The target was an archaeal 5-formyltetrahydrofolate cyclo-ligase.

Target sequence: MKPKLRKKILELRRKFNKKDLSLKNKKISENIEGFDIFARSKTILFYVSFENEVRTHNLIKDSLKKKKTVIVPFLENKEICLSELKDFDELEHNKFGILEPKRECLKDFEIGNIDLIIVPGVVFDMKGHRIGFGMGCYDKLLMQSDATKIGLCYEFQILDKIPEEAHDVPVDFIVTEKRILKTGLGQD

Starting nanobody, numbered sequentially along the chain: QVQLQESGGGLVQPGGSLRLSCAASGSISRFNVMGWYRQTPGNQRELVATIFPLGEIEYADSLKGRFTISRENAENTVYLQMNSLKPEDTAIYYCKYIRVRHLGLGDEYWGQGTQVTVSS

In silico complex, binder last:
């Protein structure tokens, strides 16, 4: 079920042209930068956007300019590790084409010191559950943190309800080009 | 869905050459890992060569220098040039395609295989 939903939404996302996505990303950036929880956060873990994910590069650059502590992930031995990023130029493309900190710039960072996590996903629902890329890497990371969790996605990536599992960690908010959604309202 | 079309196999004498081709179609991404594996009778599939999205190449140590993987300018076709072929190179050669995803590798796809036979 989750693999079918993931494929369906990824196919839909691929159909939007770059101009449409650029407009959506501009509105998302405006929405999240104006969100008081984001604005007041001091130490933020960002995913570094890849392909047609909601773009985070300018959010990262702006957060660095505002003297926030910026944390980014990298993979080591198939596990997510965290590094503080002092300058966007510390990122380089690895052999897969994914931006990660240059090896000489790695600055290990403890998950417990993060105020806010910007969470990627392919599908989100109204309760903050999400479908990612199927490896469970973010769920392990999120379980270790009390930080506020904000999902970034395009509005079409939100469904009413998705299947949930015992290890899933929901996000607290979802920010799209249309709105900021506080999840968990009307929790049954 | 990704479909892989392999070609270029066949029968060749020792010392000869073959060029294998693998064309990917369907829901392809320019961010992919493509490569060649082979399976000899009674053995598991083994890596021959892999090419990464930004052009890094890995070869099996024993095949380095005799085999060359390359990619056409369109990122959906890879080739394996096999030179100085030996009877030990007789195998079914499989194309593999792996989609790159955020913080990991995604779905894997395999071709049907193409037979390479080096006569003794």
């Amino acid at each position: 079920m989750k693999p079918k939903l993931r494929k369906k939404i990824l196919e839909l996302r691929r159909k939007f042209n770059k101009k449409d996505l650029s407009l959506k990303n501009k509105k998302i950036s405006e929405n999240i930068e104006g969100f008081d929880i984001f604005a007041r956060s001091k130490t933020i873990l960002f995913y570094v956007s890849f392909e047609n994910e909601v773009r985070t590069h300018n959010l990262i650059k702006d957060s660095l300019k505002k003297k926030k502590t910026v944390i980014v992930p990298f993979l080591e031995n198939k596990e997510i590790c965290l590094s503080e990023l002092k300058d966007f130029d510390e990122l380089e493309h690895n052999k897969f084409g994914i931006l990660e900190p240059k090896r000489e710039c790695l600055k290990d960072f403890e998950i417990g010191n993060i105020d806010l996590i910007i969470v990627p996903g392919v599908v989100f629902d109204m309760k903050g559950h999400r479908i990612g890329f199927g490896m469970g890497c973010y769920d392990k990371l999120l379980m270790q943190s009390d930080a506020t969790k904000i999902g970034l996605c395009y509005e079409f990536q939100i469904l009413d309800k998705i299947p949930e599992e015992a290890h899933d960690v929901p996000v607290d908010f979802i920010v799209t080009e249309k709105r900021i959604l506080k999840t968990g309202l009307g929790q049954d | 869905q990704v479909q892989l079309q392999e070609s270029g196999g066949g029968l060749v004498q020792p010392g000869g050459s073959l060029r294998l081709s693998c064309a990917a179609s369907g829901s392809i991404s320019r961010f992919n890992v493509m490569g060649w594996y082979r399976q000899t009778p009674g053995n598991q599939r083994e890596l021959v060569a892999t090419i990464f999205p930004l052009g890094e190449i890995e070869y099996a140590d024993s095949l380095k220098g005799r085999f060359t993987i390359s990619r056409e300018n369109a990122e959906n076709t890879v080739y394996l040039q096999m030179n100085s072929l030996k009877p030990e190179d007789t195998a079914i050669y499989y194309c593999k395609y792996i989609r790159v995803r955020h913080l990991g590798l995604g779905d894997e796809y395999w071709g049907q295989g193409t037979q390479v036979t080096v006569s003794s």

Every structure and outcome here reflects a computed view of the interface, and none was measured in a laboratory.

The first step changed leucine 54 to methionine in the binder's CDR2. With this mutation in place, predicted binding was stronger than for the starting design. Leu54 had rested against the target's His93 and Gly97. Met54 kept Gly97, exchanged His93 for Lys95, and formed a backbone-to-backbone hydrogen bond with that lysine. The flexible, unbranched side chain may have let the two backbones settle together. This design became the template, the best so far and the basis for further mutation.

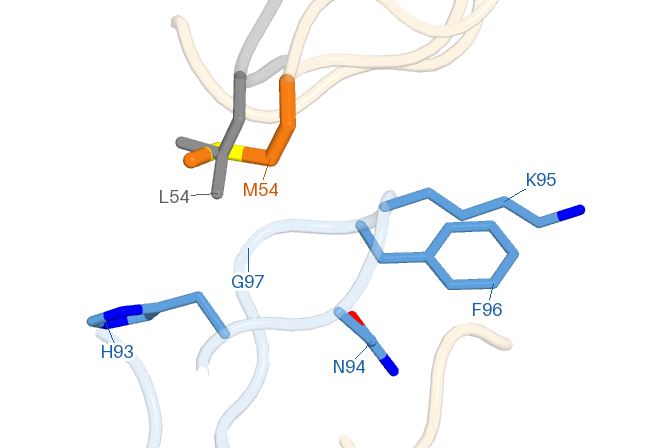
Leucine 54 to methionine beside target residues His93 to Gly97, with the old side chain gray, the new one orange and the target blue. The close-ups each come from a single predicted structure, whose polar contacts are dashed; the description keeps to bonds found in a majority of the models.

Step 2 combined phenylalanine 52 to proline with methionine 54 to leucine, both in CDR2. For this binder, the modelled association was strongly disfavored relative to the template. Phe52 had lain against the target's Lys95 and Phe96, but the mutant could not be placed reliably, so its contacts were unknown. Since Leu54 had been tolerated at the start, suspicion fell on proline, which removes an aromatic ring and constrains the backbone.

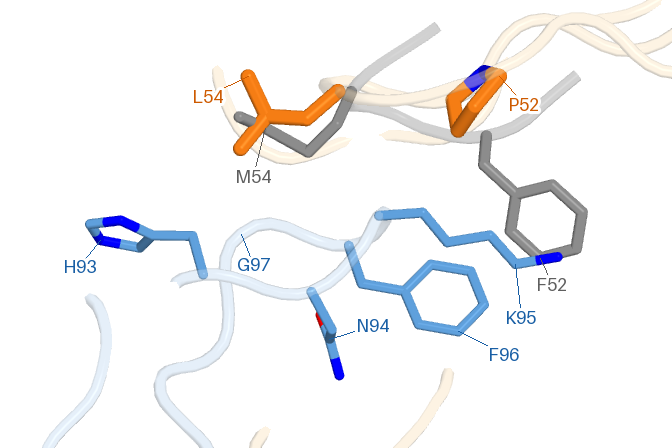
Phenylalanine 52 to proline and methionine 54 to leucine, with target residues His93 to Gly97.

Step 3 paired glutamate 58 to aspartate in CDR2 with leucine 103 to isoleucine in CDR3. The predicted outcome was a much less stable complex. The shorter Asp58 lost the salt bridge to the target's Lys95. Leu103 had nestled among the target's Pro73, Leu75, Ile80 and Tyr138, whereas Ile103, branched nearer the backbone, reached only Leu75 and Ile80. The binder's His102 also left Pro120, though Met54 gained His93. Either mutation could have been responsible.

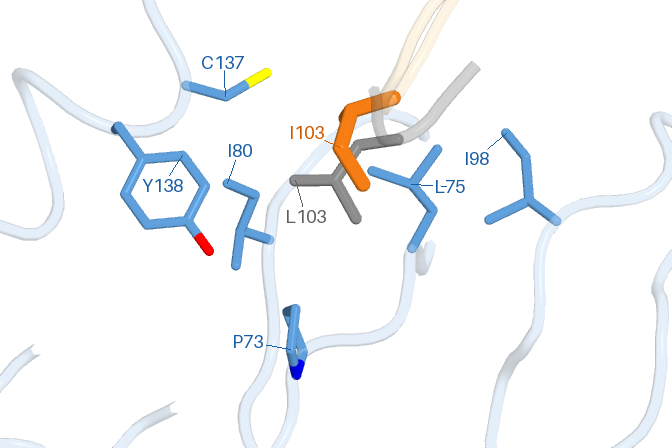
Leucine 103 to isoleucine among the target's Pro73, Leu75, Ile80 and Tyr138.

In step 4, introducing glutamate 58 to tryptophan and arginine 101 to tyrosine lowered the binder's predicted affinity. Trp58 still touched the target's Lys95 but could not pair with its charge. In CDR3, Tyr101 retained the arginine's contact with the target's Phe133 and added Leu10. Losing the salt bridge was a plausible cause, although neither mutation was tried alone.

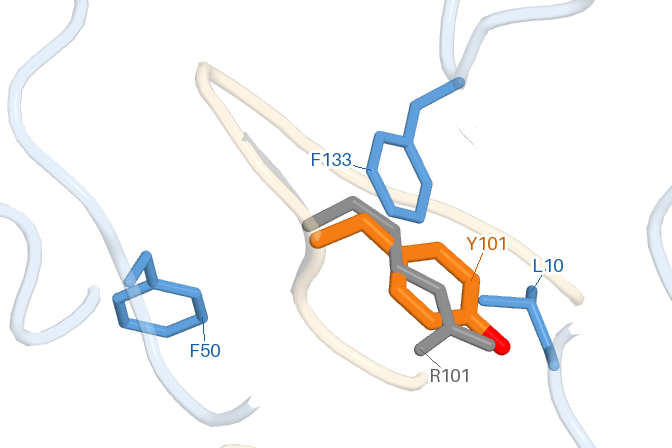
Arginine 101 to tyrosine near the target's Leu10, Phe50 and Phe133.

When step 5 changed serine 29 to asparagine and phenylalanine 31 to lysine in CDR1, computed binding went down sharply. Asn29 preserved the hydrogen bond to the target's Glu51. Phe31 had spanned the target's Phe50, Glu51 and Gly97, while Lys31 met only Phe50. The contacts pointed toward position 31, where a charged chain had replaced a broad ring, without clearing the asparagine.

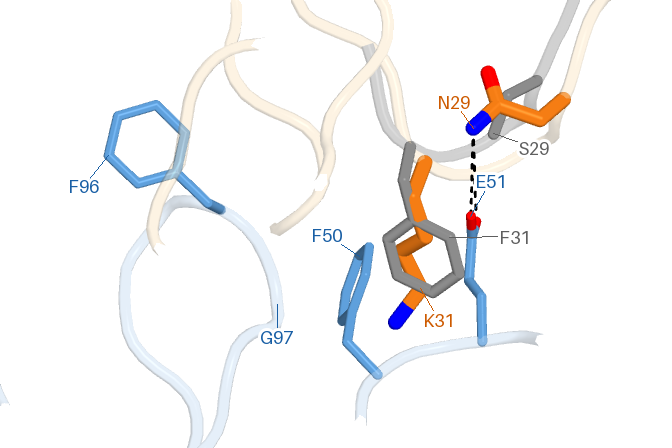
Serine 29 to asparagine and phenylalanine 31 to lysine, with the target's Phe50, Glu51, Phe96 and Gly97.

Step 6 changed phenylalanine 52 to tyrosine. With tyrosine in place, predicted binding was about the same as for the template. Both rings leaned on Lys95 and Phe96 in a target loop, suggesting that the ring did the work and the hydroxyl added little. The template kept Phe52.

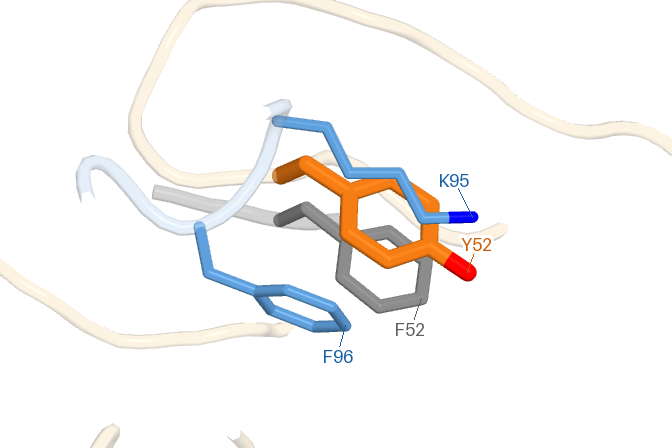
Phenylalanine 52 to tyrosine beside the target's Lys95 and Phe96.

For the binder of step 7, carrying glutamate 56 to tryptophan in CDR2, the computed association was less favorable than for the template. Old and new side chains both touched the target's Lys95, so the bulk brought no new partner. A negative charge near that lysine may have been useful even without a salt bridge.

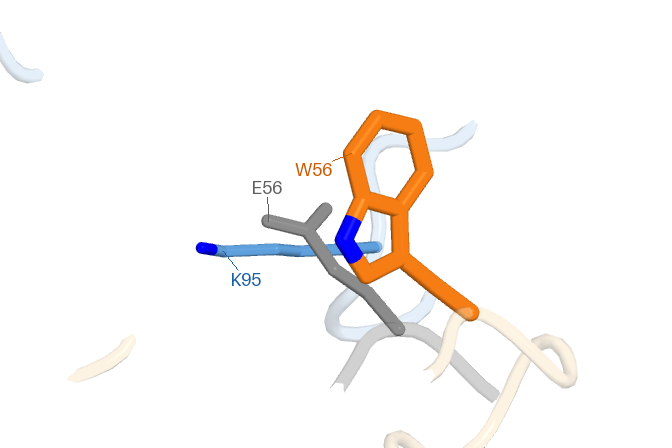
Glutamate 56 to tryptophan next to the target's Lys95.

Step 8, arginine 101 to proline, was predicted to destabilize the complex. Pro101 maintained the contact with the target's Phe133, and the binder's Arg99 no longer sat near the like-charged Arg14 of the target. These contacts did not explain the loss, though proline may have restricted the shape of CDR3.

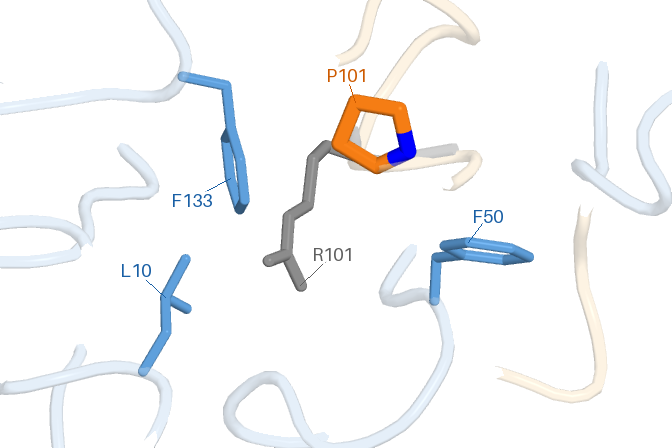
Arginine 101 to proline, with the target's Leu10, Phe50 and Phe133.

Introducing serine 27 to glutamine into CDR1 in step 9 raised the predicted affinity. Ser27 had only grazed Arg14 on a target helix, and the longer Gln27 brushed both Glu11 and Arg14. Meanwhile, the binder's Arg99 left the vicinity of Arg14 and formed a salt bridge with the target's Glu51. The benefit may therefore have been partly indirect, with a repulsion exchanged for an attraction. Gln27 joined Met54 in the template.

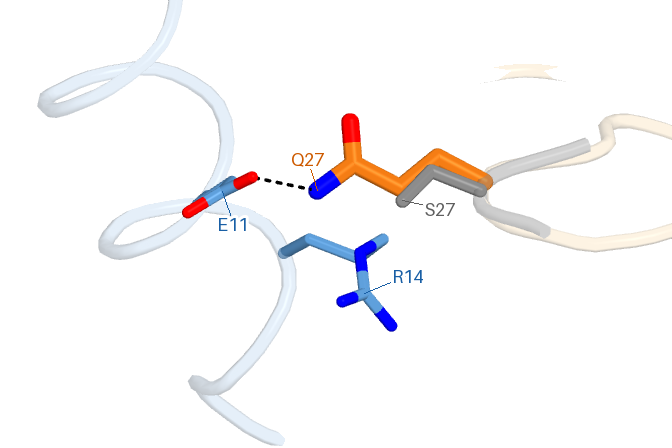
Serine 27 to glutamine near the target's Glu11 and Arg14.

When step 10 made proline 53 to alanine in CDR2 and aspartate 107 to tyrosine in CDR3, modelled binding went down. Ala53 stayed against the target's Phe96 and gained a backbone hydrogen bond with Lys95. Asp107 had lacked a consistent partner, whereas Tyr107 lay against the target's Arg6 and hydrogen-bonded to it. The added contacts left the decline unexplained, but proline's rigidity may have helped to hold CDR2 in shape.

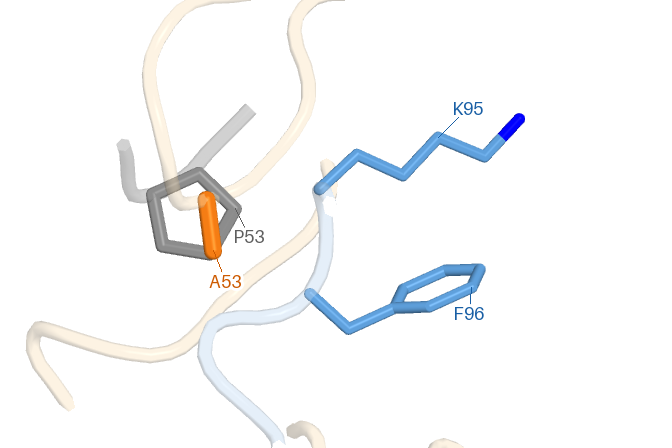
Proline 53 to alanine beside the target's Lys95 and Phe96.

Step 11 combined arginine 101 to isoleucine with aspartate 107 to tyrosine. With both in place, predicted binding was stronger than for the template. Ile101 kept the contact with the target's Phe133, and Tyr107 now settled against that same residue and hydrogen-bonded to its backbone. Nonpolar surfaces around the phenylalanine plausibly suited it, even though the binder's Arg99 was again close to the target's Arg14. Neither mutation could be credited alone, and both entered the template.

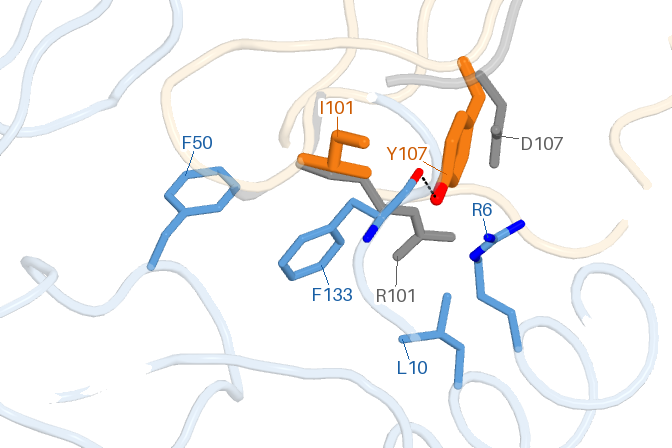
Arginine 101 to isoleucine and aspartate 107 to tyrosine, with the target's Arg6, Leu10, Phe50 and Phe133.

For the binder of step 12, carrying glycine 104 to aspartate in CDR3, the predicted association was far less favorable than for the template. Gly104 had only skimmed the target's Ile98, while Asp104 pressed against Met135 and Cys137. The binder's Leu105 lost Leu75 and Met135, and Tyr107 lost its hydrogen bond to Phe133. New contacts, of Leu103 with Tyr138 and Leu105 with Phe96, did not compensate. A side chain here apparently rearranged the loop, besides placing a charge in nonpolar surroundings.

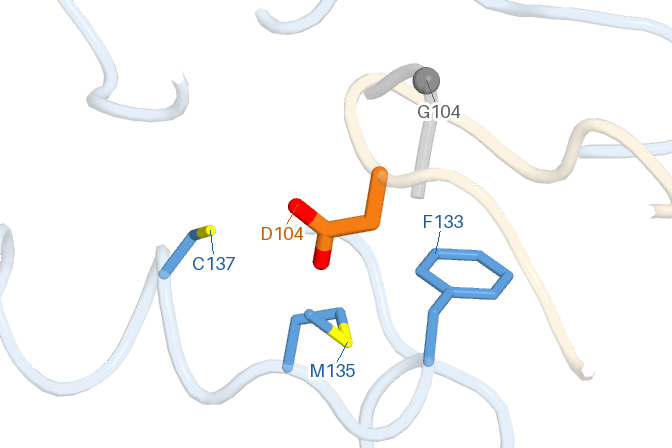
Glycine 104 to aspartate near the target's Phe133, Met135 and Cys137, with the old binder laid onto the new pose.

Step 13 was phenylalanine 31 to leucine, and its computed outcome was a greatly destabilized complex. Leu31 held on to the target's Gly97 but lost Phe50 and Glu51. The binder's Ser29 also lost its hydrogen bond to Glu51 and Val100 parted from Phe50, although Leu105 gained Cys137. This single mutation showed that hydrophobicity alone was not enough, and suggested that the flat ring also supported neighboring contacts.

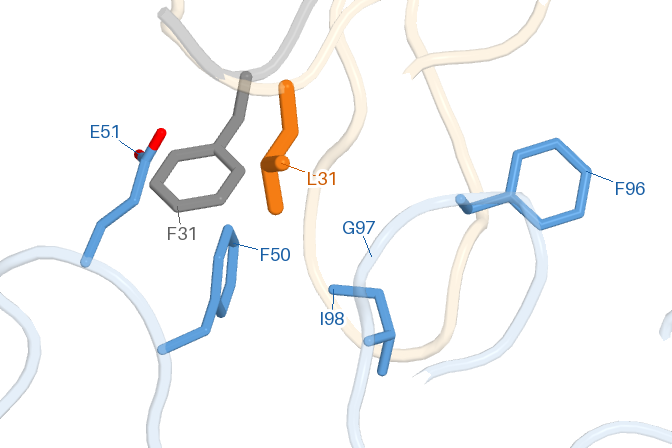
Phenylalanine 31 to leucine among the target's Phe50, Glu51, Phe96, Gly97 and Ile98.

In step 14, introducing serine 29 to lysine and glutamate 56 to tyrosine greatly lowered the predicted affinity. Despite its complementary charge, Lys29 scarcely reached the target's Glu51, and the serine's hydrogen bond was gone. Tyr56 remained against the target's Lys95 but, like the earlier tryptophan, offered no negative charge. In CDR3, Ile101 gained Met135 and His102 gained Tyr138, while Leu105 lost Leu75. Both mutations could have contributed to the decline.

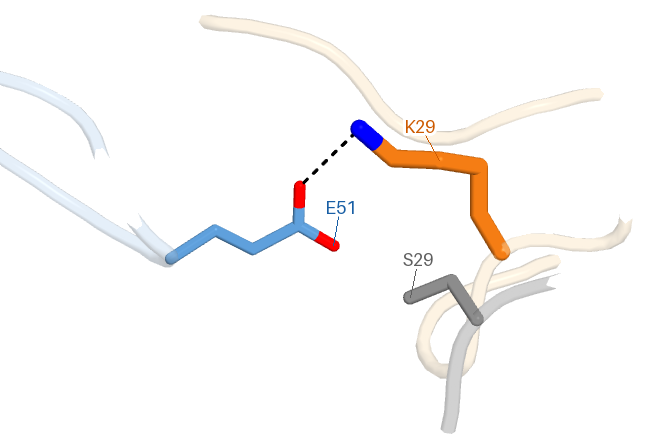
Serine 29 to lysine beside the target's Glu51.

When step 15 made phenylalanine 31 to leucine together with tyrosine 107 to lysine, expected binding fell steeply. This time Leu31 touched the target's Phe50 and Gly97 and made a backbone hydrogen bond to Glu51, but Lys107 gave up the tyrosine's hold on Phe133. CDR3 contacts shifted, with new ones to Met135, Phe50 and Phe96, while Val100 lost Phe50 and His102 no longer nestled against Glu53 and Phe133. Because Leu31 alone had been very costly, the lysine's share was uncertain.

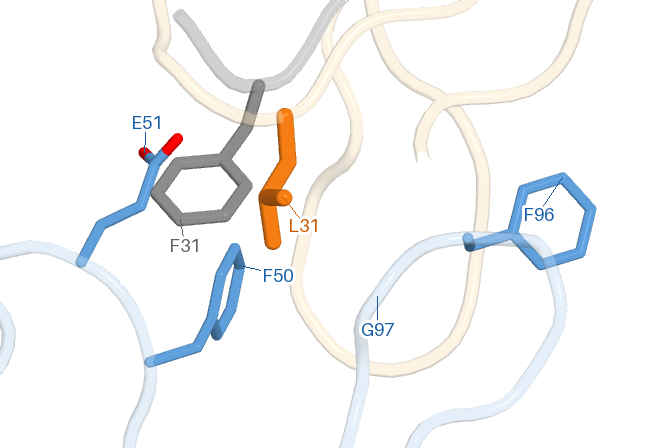
Phenylalanine 31 to leucine, with the target's Phe50, Glu51, Phe96 and Gly97.

Step 16 changed glycine 104 to proline. With proline in place, predicted binding was much weaker than for the template. Like aspartate, it met the target's Met135 and Cys137. The binder's Leu103 lost Ile80, Leu105 lost Leu75 and Ser29 lost its bond to Glu51, although Tyr107 gained Arg6. Since an uncharged replacement also fared badly, the loop probably needed glycine's small size or backbone freedom.

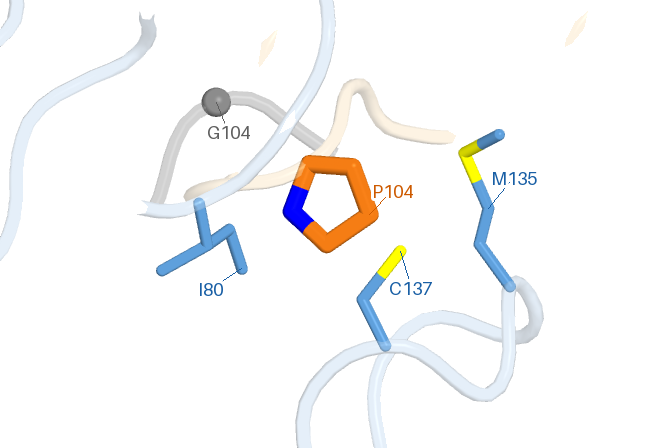
Glycine 104 to proline near the target's Ile80, Met135 and Cys137, with the old binder laid onto the new pose.

The best design overall came from step 11 and carried serine 27 to glutamine, leucine 54 to methionine, arginine 101 to isoleucine and aspartate 107 to tyrosine. It was predicted to bind far better than the starting nanobody, with a confidently modelled interface.

Its sequence was: QVQLQESGGGLVQPGGSLRLSCAASGQISRFNVMGWYRQTPGNQRELVATIFPMGEIEYADSLKGRFTISRENAENTVYLQMNSLKPEDTAIYYCKYIRVIHLGLGYEYWGQGTQVTVSS

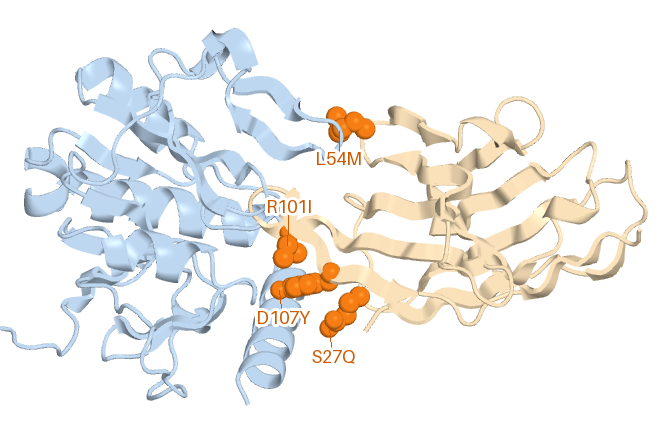
The whole final complex, with the target pale blue, the binder pale orange and the side chains that differed from the start as orange spheres.

Around the target's Lys95, Phe96 and Gly97, the predictions favored a CDR2 with an aromatic ring at 52, methionine at 54, and Pro53, Glu56 and Glu58 retained, the last forming a salt bridge. At the target's Phe50 and Glu51, they favored the binder's Phe31 and a small hydrogen-bonding residue such as Ser29. Glutamine suited position 27, which in the best design hydrogen-bonded to the target's Glu11.

In CDR3, the favored design set Ile101 and Tyr107 against the target's Phe133, and Leu103 and Leu105 against the nonpolar patch of Pro73, Leu75, Ile80 and Met135. The binder's Val100 lay among Phe50, Phe96 and Ile98, and His102 hydrogen-bonded to Glu53, though neither was varied. The predictions argued against replacing Phe31 or Gly104, putting proline at 52 or 101, and trading the CDR2 glutamates for bulky rings. New contacts were of little value when they came at the expense of these established ones.